# Antibody side chains at a helix and sheet surface of ribosome-binding factor A

The site on Escherichia coli ribosome-binding factor A mixes acidic, basic and nonpolar side chains across helices, strands and loops. An antibody must cover the nonpolar patches while finding partners for the polar groups it shields from water, and a charge that suits one residue may repel its neighbor. All structures and binding outcomes here are computed predictions, with none measured experimentally.

Target sequence: MAKEFGRPQRVAQEMQKEIALILQREIKDPRLGMMTTVSGVEMSRDLAYAKVYVTFLNDKDEDAVKAGIKALQEASGFIRSLLGKAMRLRIVPELTFFYDNSLVEGMRMSNLVTSVVKHDEERRVNPDDSKED

Starting antibody Fv: VH: QVQLVQSGAEVKKPGSSVKVSCKASGGSISDTPTSWVRQAPGQGLEYLGWIFPEDGFTKYNEKFKGRVTITADKSTSTAYMELSSLRSEDTAVYYCARNTGTTVPDEERFAYWGQGTMVTVSS VL: DVVMTQSPLSLPVTLGQPASISCRSSQSYAGSYIGYFLYWFQQRPGQSPRRLIYKASTLDSGVPDRFSGSGSGTDFTLKISRVEAEDVGVYYCMQSFQSPYTFGQGTKLEIK

Co-folded model of the target and the binder:
């Protein structure tokens, strides 16, 4: 009877799967390629909001990453509606999308000096600013 | 029954800041979002943002472009809204509102409202 | 931003007669769950707003049963079966479906 996760974490795991399906099947915005990956979901304890972390396979272009996040934020109400239907939730959390910079940081640390010199570190798309929304 | 009591009316000059408080009695603030709404004289209601005090997560109406800061002090069951770089069009009654509680997830936002705080911005 | 459009904006009503207020959301493809995020508030003269209805149709505690809410998709309605003098005030719909939360313009209910 010991639980590995609380209820918010179990819901978050299911949401990660469902959001990924919605992005693949229902979102037709050209700013979002077929290669958008949902890397994580963090839920509040009261299930009222969720942070959704994404990566893009072709994230070399910082402007394209910003456009992708903007497209997700503009579609958040539509995604939320589909998510509620898919999961039969009584309370559907409000969604906020963030670019997951953890993979990009790992690649930057492993790249050769020449490659690192050419990328713009001041322009990383990983702002820790939860107040922007 | 939860009651929300706000700080008193304020008169401010353009360019200054105002910080309005909202104290909850009869319950904890930490388990439910607190929202802020304003109403200019003779106008409708305009949403400013909300905070979830348990983890400090905030969400703001982008219209205010970083002028609004919402905070909470769980030990005093008090939420705060600070609006900076005040303009005459910021003259309004500012309200706080809260959900019912964290253990009843099918009740949604704006269940309880404070009495309002008049903020007048004049030169 | 989602625009909430109320109709009418001014509603003079004879005591004891029904009143009906419409609210339409600019979000045209919202599913059956948008009603979970649709609220009605009453603001009596000189008072704070008071929640009347949440989830489009659920009456808040202490709200008289002459009030009712209905609707789906983008179109929602608040009805008062028999208007009483205490019902004078401004009525707002609101959506919390998408940030920023937005209110309708308000409908001022007055007794003729």
């Amino acid at each position: 009877m010991a639980k590995e996760f609380g209820r918010p974490q179990r819901v978050a795991q299911e949401m990660q799967k469902e959001i990924a399906l919605i992005l693949q099947r229902e979102i037709k915005d050209p700013r979002l390629g077929m290669m958008t990956t949902v890397s994580g979901v963090e839920m509040s304890r009261d299930l009222a909001y969720a942070k959704v972390y994404v990566t893009f396979l072709n994230d070399k272009d910082e402007d394209a990453v910003k456009a992708g996040i903007k497209a997700l934020q503009e579609a958040s109400g539509f995604i939320r509606s589909l998510l509620g239907k898919a999961m039969r939730l009584r309370i559907v959390p409000e969604l906020t999308f963030f670019y997951d910079n953890s993979l990009v940081e790992g690649m930057r640390m492993s790249n050769l000096v020449t490659s690192v010199v050419k990328h713009d570190e001041e322009r990383r798309v990983n702002p820790d600013d939860s107040k922007e929304d | 029954q939860v009651q929300l009591v706000q700080s008193g009316a304020e008169v401010k000059k353009p360019g200054s800041s105002v910080k309005v408080s909202c104290k909850a009695s009869g319950g904890s603030i930490s388990d439910t979002p607190t929202s802020w709404v304003r109403q200019a004289p003779g106008q409708g209601l305009e949403y400013l943002g909300w905070i979830f005090p348990e983890d400090g997560f905030t969400k703001y109406n982008e219209k205010f472009k970083g002028r609004v800061t919402i905070t909470a002090d769980k030990s005093t069951s008090t939420a705060y809204m600070e609006l900076s770089s005040l303009r005459s069009e910021d003259t309004a009654v500012y309200y706080c509102a809260r959900n019912t509680g964290t253990t009843v997830p099918d009740e949604e936002r704006f269940a309880y409202w404070g009495q309002g705080t008049m903020v007048t911005v004049s030169s | 931003d989602v625009v909430m459009t109320q109709s009418p904006l001014s509603l003079p009503v004879t005591l004891g007669q029904p009143a009906s207020i419409s609210c339409r959301s600019s979000q045209s493809y919202a599913g059956s769950y948008i009603g979970y995020f649709l609220y009605w508030f009453q603001q009596r003269p000189g008072q704070s707003p008071r929640r009347l209805i949440y989830k489009a149709s659920t009456l808040d505690s202490g709200v008289p049963d002459r009030f009712s809410g209905s609707g789906s998709g983008t179109d929602f309605t608040l009805k008062i079966s028999r208007v009483e003098a205490e019902d004078v005030g401004v009525y707002y719909c609101m959506q919390s479906f998408q940030s920023p939360y937005t209110f309708g313009q308000g409908t001022k209910l007055e007794i003729k």

HC and LC mark the antibody's heavy and light chains, and residues without a prefix belong to the target. Numbering runs sequentially along each chain. Each round modifies the working design, the best one so far.

## HC loops and CDR-L1

Round 1 combines HC F52→L in CDR-H2 with LC Y29→F in CDR-L1. The starting design has no reliable placement on the target, so neither old residue has assignable contacts. Predicted binding stays equally poor. The placement remains uncertain, and neither change is kept.

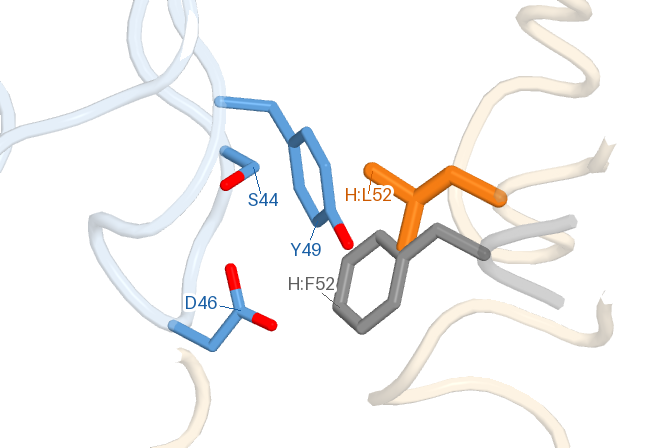
HC F52→L near S44, D46 and Y49, with the old side chain gray, the new one orange and target residues blue. In every panel, a dashed line is a polar contact in that particular model; some don't hold up in repeat predictions, and the text doesn't count them.

Round 2 makes HC T100→G in CDR-H3 and LC A30→L, again with no defined prior contacts. Predicted binding is improved, and this becomes the working design. A pose emerges in which LC L30 grazes G77 and HC G100 has no lasting contact. Glycine may let its loop adopt a more suitable shape, but the two effects cannot be separated.

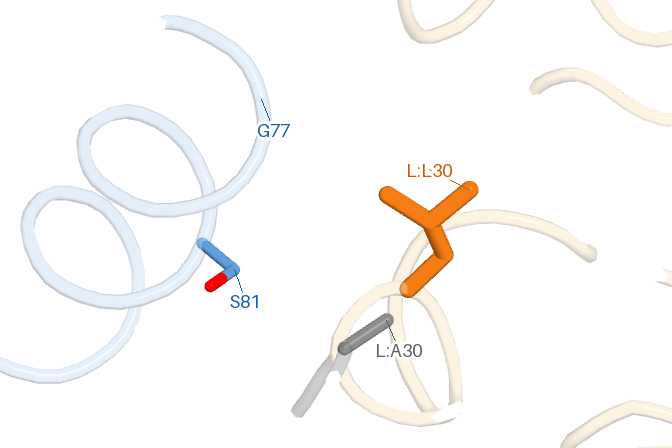
LC A30→L beside G77 and S81.

Round 3 pairs HC V104→Q with LC Y33→A. The valine brushes D46, while the tyrosine lies against S81, G84, K85 and V92 and hydrogen bonds to the G84 and K85 backbone. The pair is computed to be unfavorable and is dropped. No dependable pose remains, possibly because alanine leaves the end of the helix uncovered, though the glutamine may contribute.

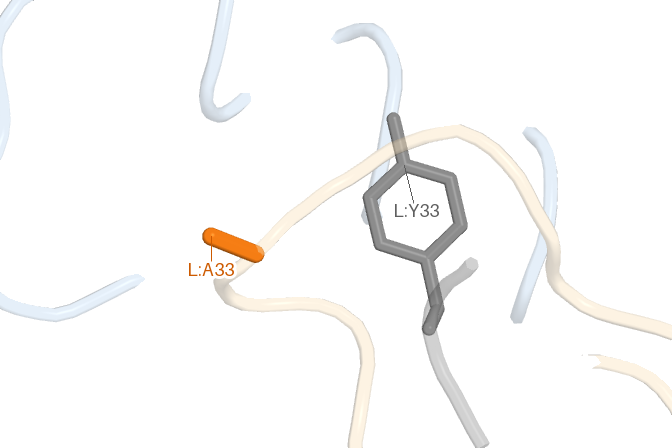
LC Y33→A, with the old binder laid onto the new pose and no target residue near enough to draw.

Round 4 introduces HC F57→E and LC Y29→L. The phenylalanine rests on K51, T96 and F98, and the tyrosine on G77 and F78. Predicted binding is greatly reduced, so the working design stands. The antibody loses its defined position, plausibly because aromatic packing is removed from both sheet and helix.

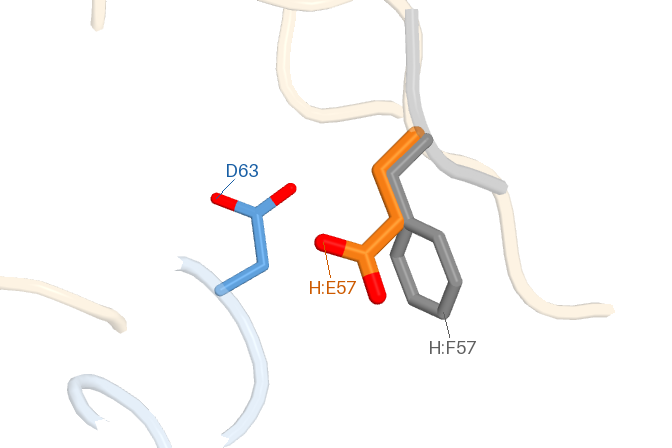
HC F57→E with D63, the old binder laid onto the new pose.

Round 5 tests HC K59→R with LC Y33→Q. The lysine forms a salt bridge with E94 and hydrogen bonds to T96 and the L95 backbone, while the tyrosine covers the helix end. Predicted binding is essentially unchanged, and neither is adopted. Arginine reproduces the lysine's interactions. LC Q33 only skims L89, R90 and V92, but HC F52 and HC V104 gain packing, which may offset the lost ring.

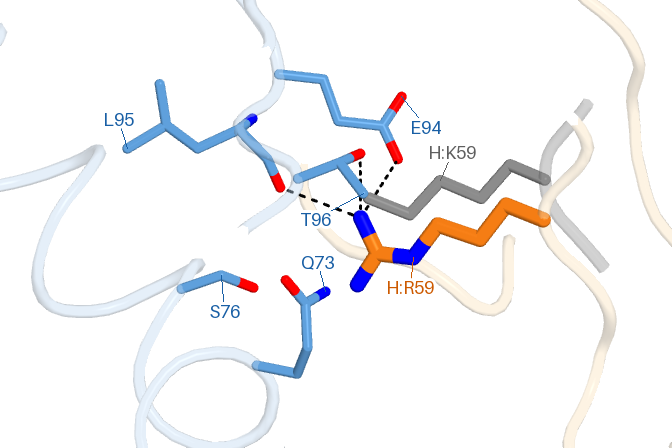
HC K59→R among Q73, S76, E94, L95 and T96.

## CDR-L3 at the helix and CDR-H2 at the sheet

Round 6 makes LC S96→D, replacing a serine in light contact with R80. The change is predicted to weaken binding sharply and is discarded. Despite the nearby arginine, no reliable pose survives. A carboxylate may be costly to bury here, but the contacts do not establish a cause.

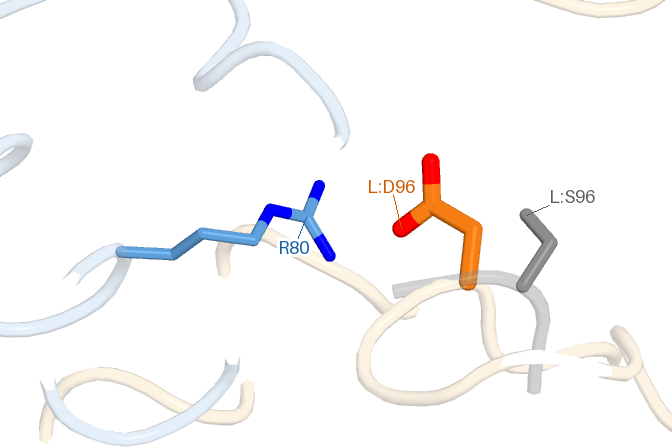
LC S96→D next to R80.

Round 7 applies HC F57→A alone to the ring lying on K51, T96 and F98. Predicted binding is reduced, and phenylalanine stays. The pose becomes uncertain, suggesting that a methyl group cannot supply the packing this part of the sheet needs.

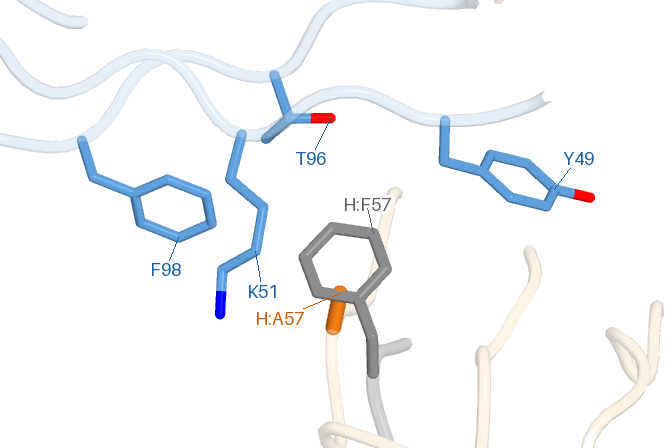
HC F57→A facing Y49, K51, T96 and F98.

Round 8 combines HC P33→T, HC F57→W and LC Y29→F. The CDR-H1 proline has no stable contact, HC F57 lies on the sheet, and LC Y29 meets G77 and F78. The set is computed to be favorable and is carried forward. HC T33 packs against and hydrogen bonds to Y49, HC W57 spreads over E42, M43, S44, Y49, A50 and K51, and LC F29 retains G77. HC D55 also gains a hydrogen bond to the R45 backbone. Broader coverage of the sheet may explain the gain, though no single change can be credited.

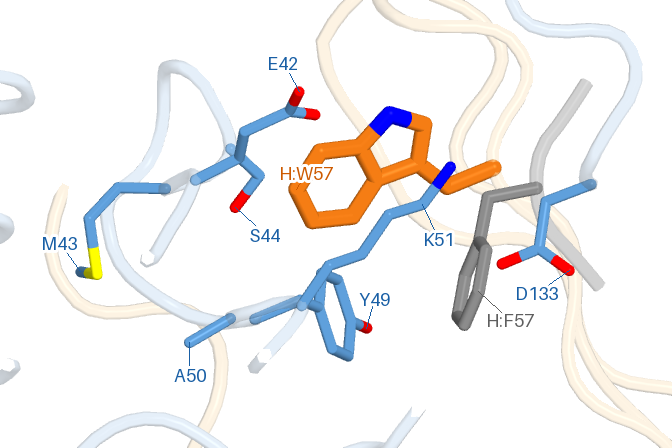
HC F57→W with E42, M43, S44, Y49, A50 and K51.

Round 9 makes LC F97→Q. The ring contacts G77, R80 and S81, and its backbone hydrogen bonds to R80. Predicted binding is improved, and glutamine joins the working design. It preserves the R80 bond and G77 packing while adding hydrogen bonds to S81 and the G77 backbone. An amide probably suits a helix face where glycine leaves the main chain accessible.

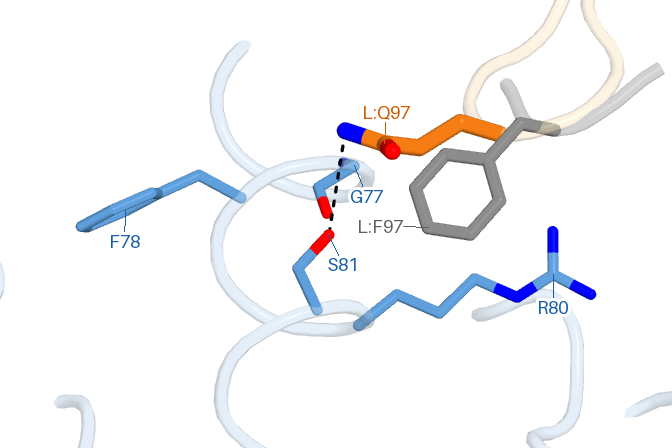
LC F97→Q against G77, F78, R80 and S81.

## Charged residues around R45, R80 and E94

Round 10 joins HC E108→N to LC S96→D. The glutamate has no persistent target contact, and the serine's backbone hydrogen bonds to R80. Together they are predicted to weaken binding and are not retained. LC D96 keeps the backbone bond, HC N108 grazes R90 and I91, and HC T33 and HC F52 trade interactions with Y49 for ones with D46 and R45, respectively. That rearrangement may be the cost.

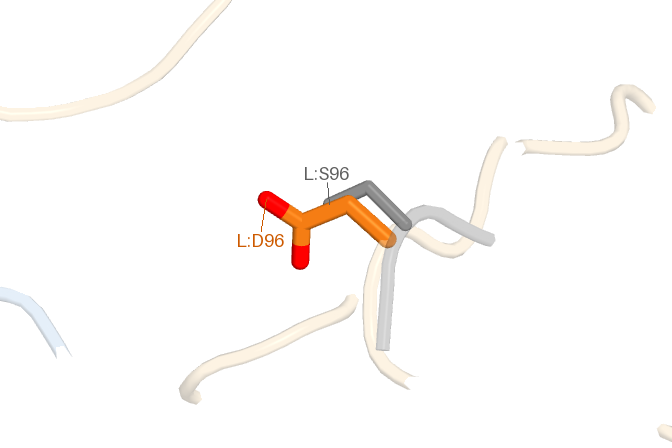
LC S96→D, with no target residue close enough to show.

Round 11 examines HC R109→L. The arginine packs against and hydrogen bonds to Y49 and forms a salt bridge with E94, but sits near the like-charged R80. The change is computed to be unfavorable, so arginine remains. Leucine hardly reaches Y49, and HC K59 loses its bond to L95. The polar interactions apparently outweigh any repulsion from R80.

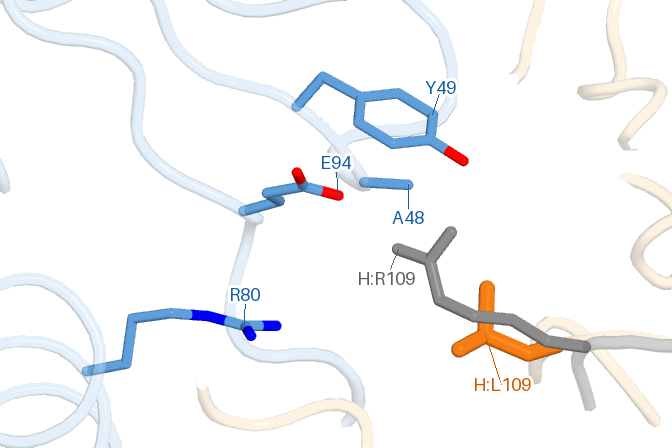
HC R109→L near A48, Y49, R80 and E94.

Round 12 combines HC F52→D and LC L30→V. The ring lies on S44, D46 and Y49, while the leucine now brushes S81. Predicted binding is about the same, and the pair is set aside. In a shifted pose, HC D52 only grazes S44, LC V30 meets F78, and HC D31 forms a salt bridge with R45. These gains may balance lost contacts, including the HC T33 bond to Y49.

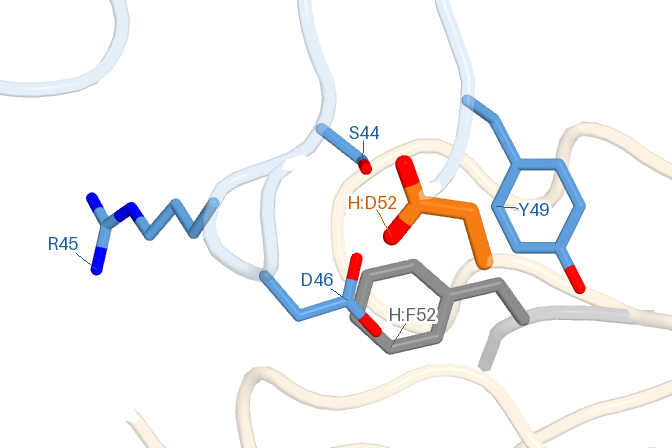
HC F52→D with S44, R45, D46 and Y49.

Round 13 makes LC S99→N, at a serine that scarcely reaches E94. The change is predicted to strengthen binding slightly and is kept. Asparagine hydrogen bonds to E94, probably because its longer side chain brings a donor within range of the carboxylate.

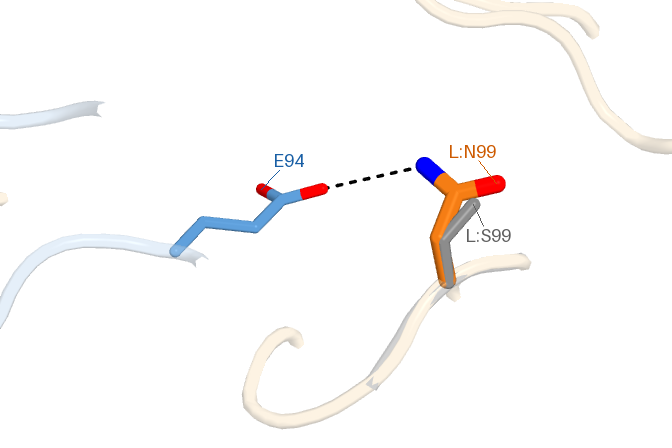
LC S99→N beside E94.

Round 14 brings together HC E54→D, HC E108→N and LC S96→D. HC E54 has packing and a salt bridge with R45, HC E108 has no steady partner, and the LC S96 backbone bonds to R80. Predicted binding is greatly reduced, and all three are dropped. The salt bridge and backbone bond persist, and HC N108 meets I91. However, the pose shifts, removing the HC T33 bond to Y49 and HC W50 packing against E94, which may account for the decline.

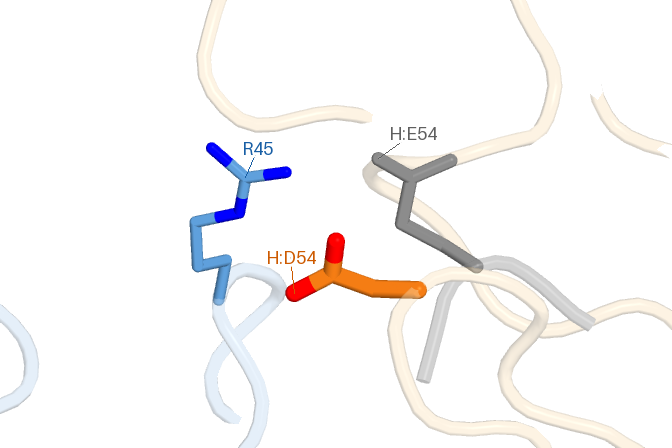
HC E54→D next to R45.

Round 15 isolates HC E54→D, shortening the acid paired with R45. Predicted binding is effectively unchanged, so glutamate stays. Aspartate maintains both packing and salt bridge, although HC D55 loses its own bridge to R45. Either acid seems to serve, so this change alone does not explain round 14.

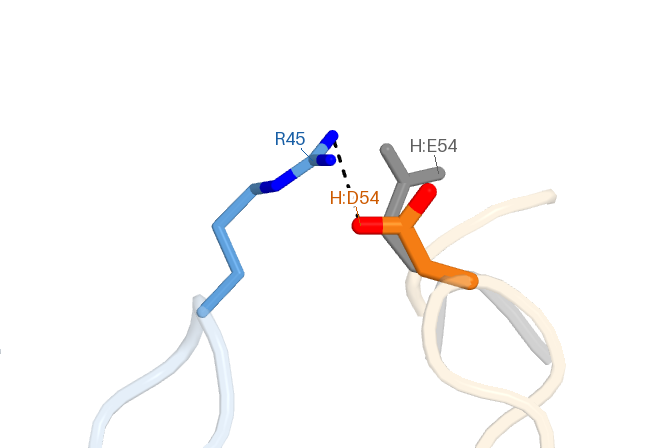
HC E54→D as a single change, shown with R45.

## CDR-H3 and CDR-H2 along the target's loops and sheet

Round 16 tests HC E108→N alone, at a residue without a stable target contact. It is computed to be unfavorable and is rejected. Asparagine also lacks a partner, yet the links from HC D55 to R45 (a salt bridge), LC Q98 to G77 and LC N99 to E94 (hydrogen bonds) disappear. The effect appears indirect, perhaps through loop shape or charge balance.

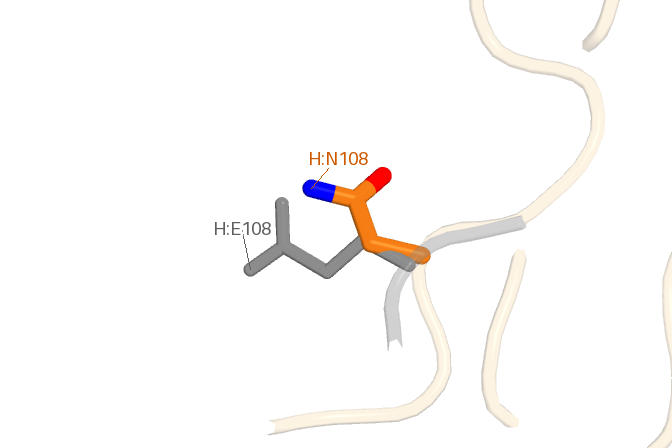
HC E108→N, with no target residue within drawing range.

Round 17 makes HC W57→F, shrinking the ring that spans E42 to S44 and Y49 to K51. Predicted binding shows little difference, and tryptophan is retained. The pose shifts so that phenylalanine lies on Y49, T96 and F98, while HC T33 moves from Y49 to D46. Either aromatic seems adequate, which cautions against crediting round 8 to tryptophan alone.

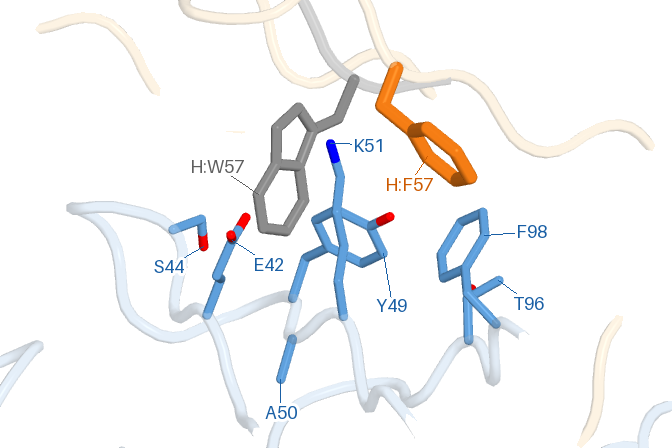
HC W57→F with E42, S44, Y49, K51, T96 and F98.

Round 18 introduces HC V104→D, where valine now lightly touches R90. Predicted binding is reduced, and the change is not kept. Aspartate forms a salt bridge with R90, but the hydrogen bonds from HC R109 to Y49 and LC N99 to E94 are lost. The new ion pair probably does not repay those losses on the sheet.

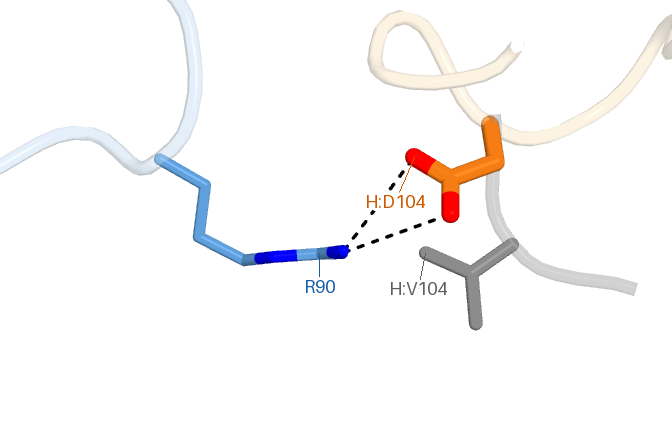
HC V104→D near R90, with the old binder laid onto the new pose.

## The complete interface

The best design is that of round 13, carrying HC P33→T, HC F57→W, HC T100→G, LC Y29→F, LC A30→L, LC F97→Q and LC S99→N. Its predicted binding is far better than that of the start, although the modelled interface is only moderately certain.

Final sequence: VH: QVQLVQSGAEVKKPGSSVKVSCKASGGSISDTTTSWVRQAPGQGLEYLGWIFPEDGWTKYNEKFKGRVTITADKSTSTAYMELSSLRSEDTAVYYCARNGGTTVPDEERFAYWGQGTMVTVSS VL: DVVMTQSPLSLPVTLGQPASISCRSSQSFLGSYIGYFLYWFQQRPGQSPRRLIYKASTLDSGVPDRFSGSGSGTDFTLKISRVEAEDVGVYYCMQSQQNPYTFGQGTKLEIK

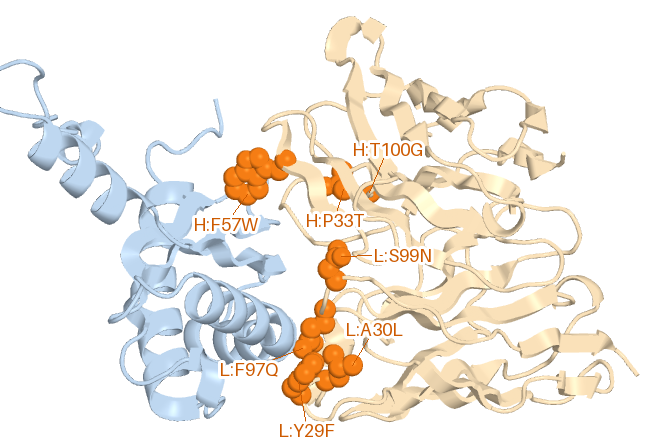
The final complex, with the target pale blue, the binder pale orange and side chains that differ from the start as orange spheres.

The predictions favor an interface centered on Y49 and E94. Positive side chains at HC 59 and HC 109 pair with E94, supported by hydrogen bond donors HC W50, LC N99 and LC Y101. HC T33, HC F52 and an aromatic ring at HC 57 surround Y49, while acids at HC 54 and HC 55 meet R45. On the helix, glutamine is preferred to phenylalanine at LC 97, alongside LC Q98 bonding to the target backbone and LC F37 covering R80 and V92.

The predictions disfavor stripping the ring from HC 57, replacing HC R109 with leucine, and placing aspartate at LC 96 or HC 104 even though a target arginine is near. They also favor keeping HC E108 despite its lack of direct contact. A new interaction is expected to help most when it leaves the network around Y49 and E94 intact.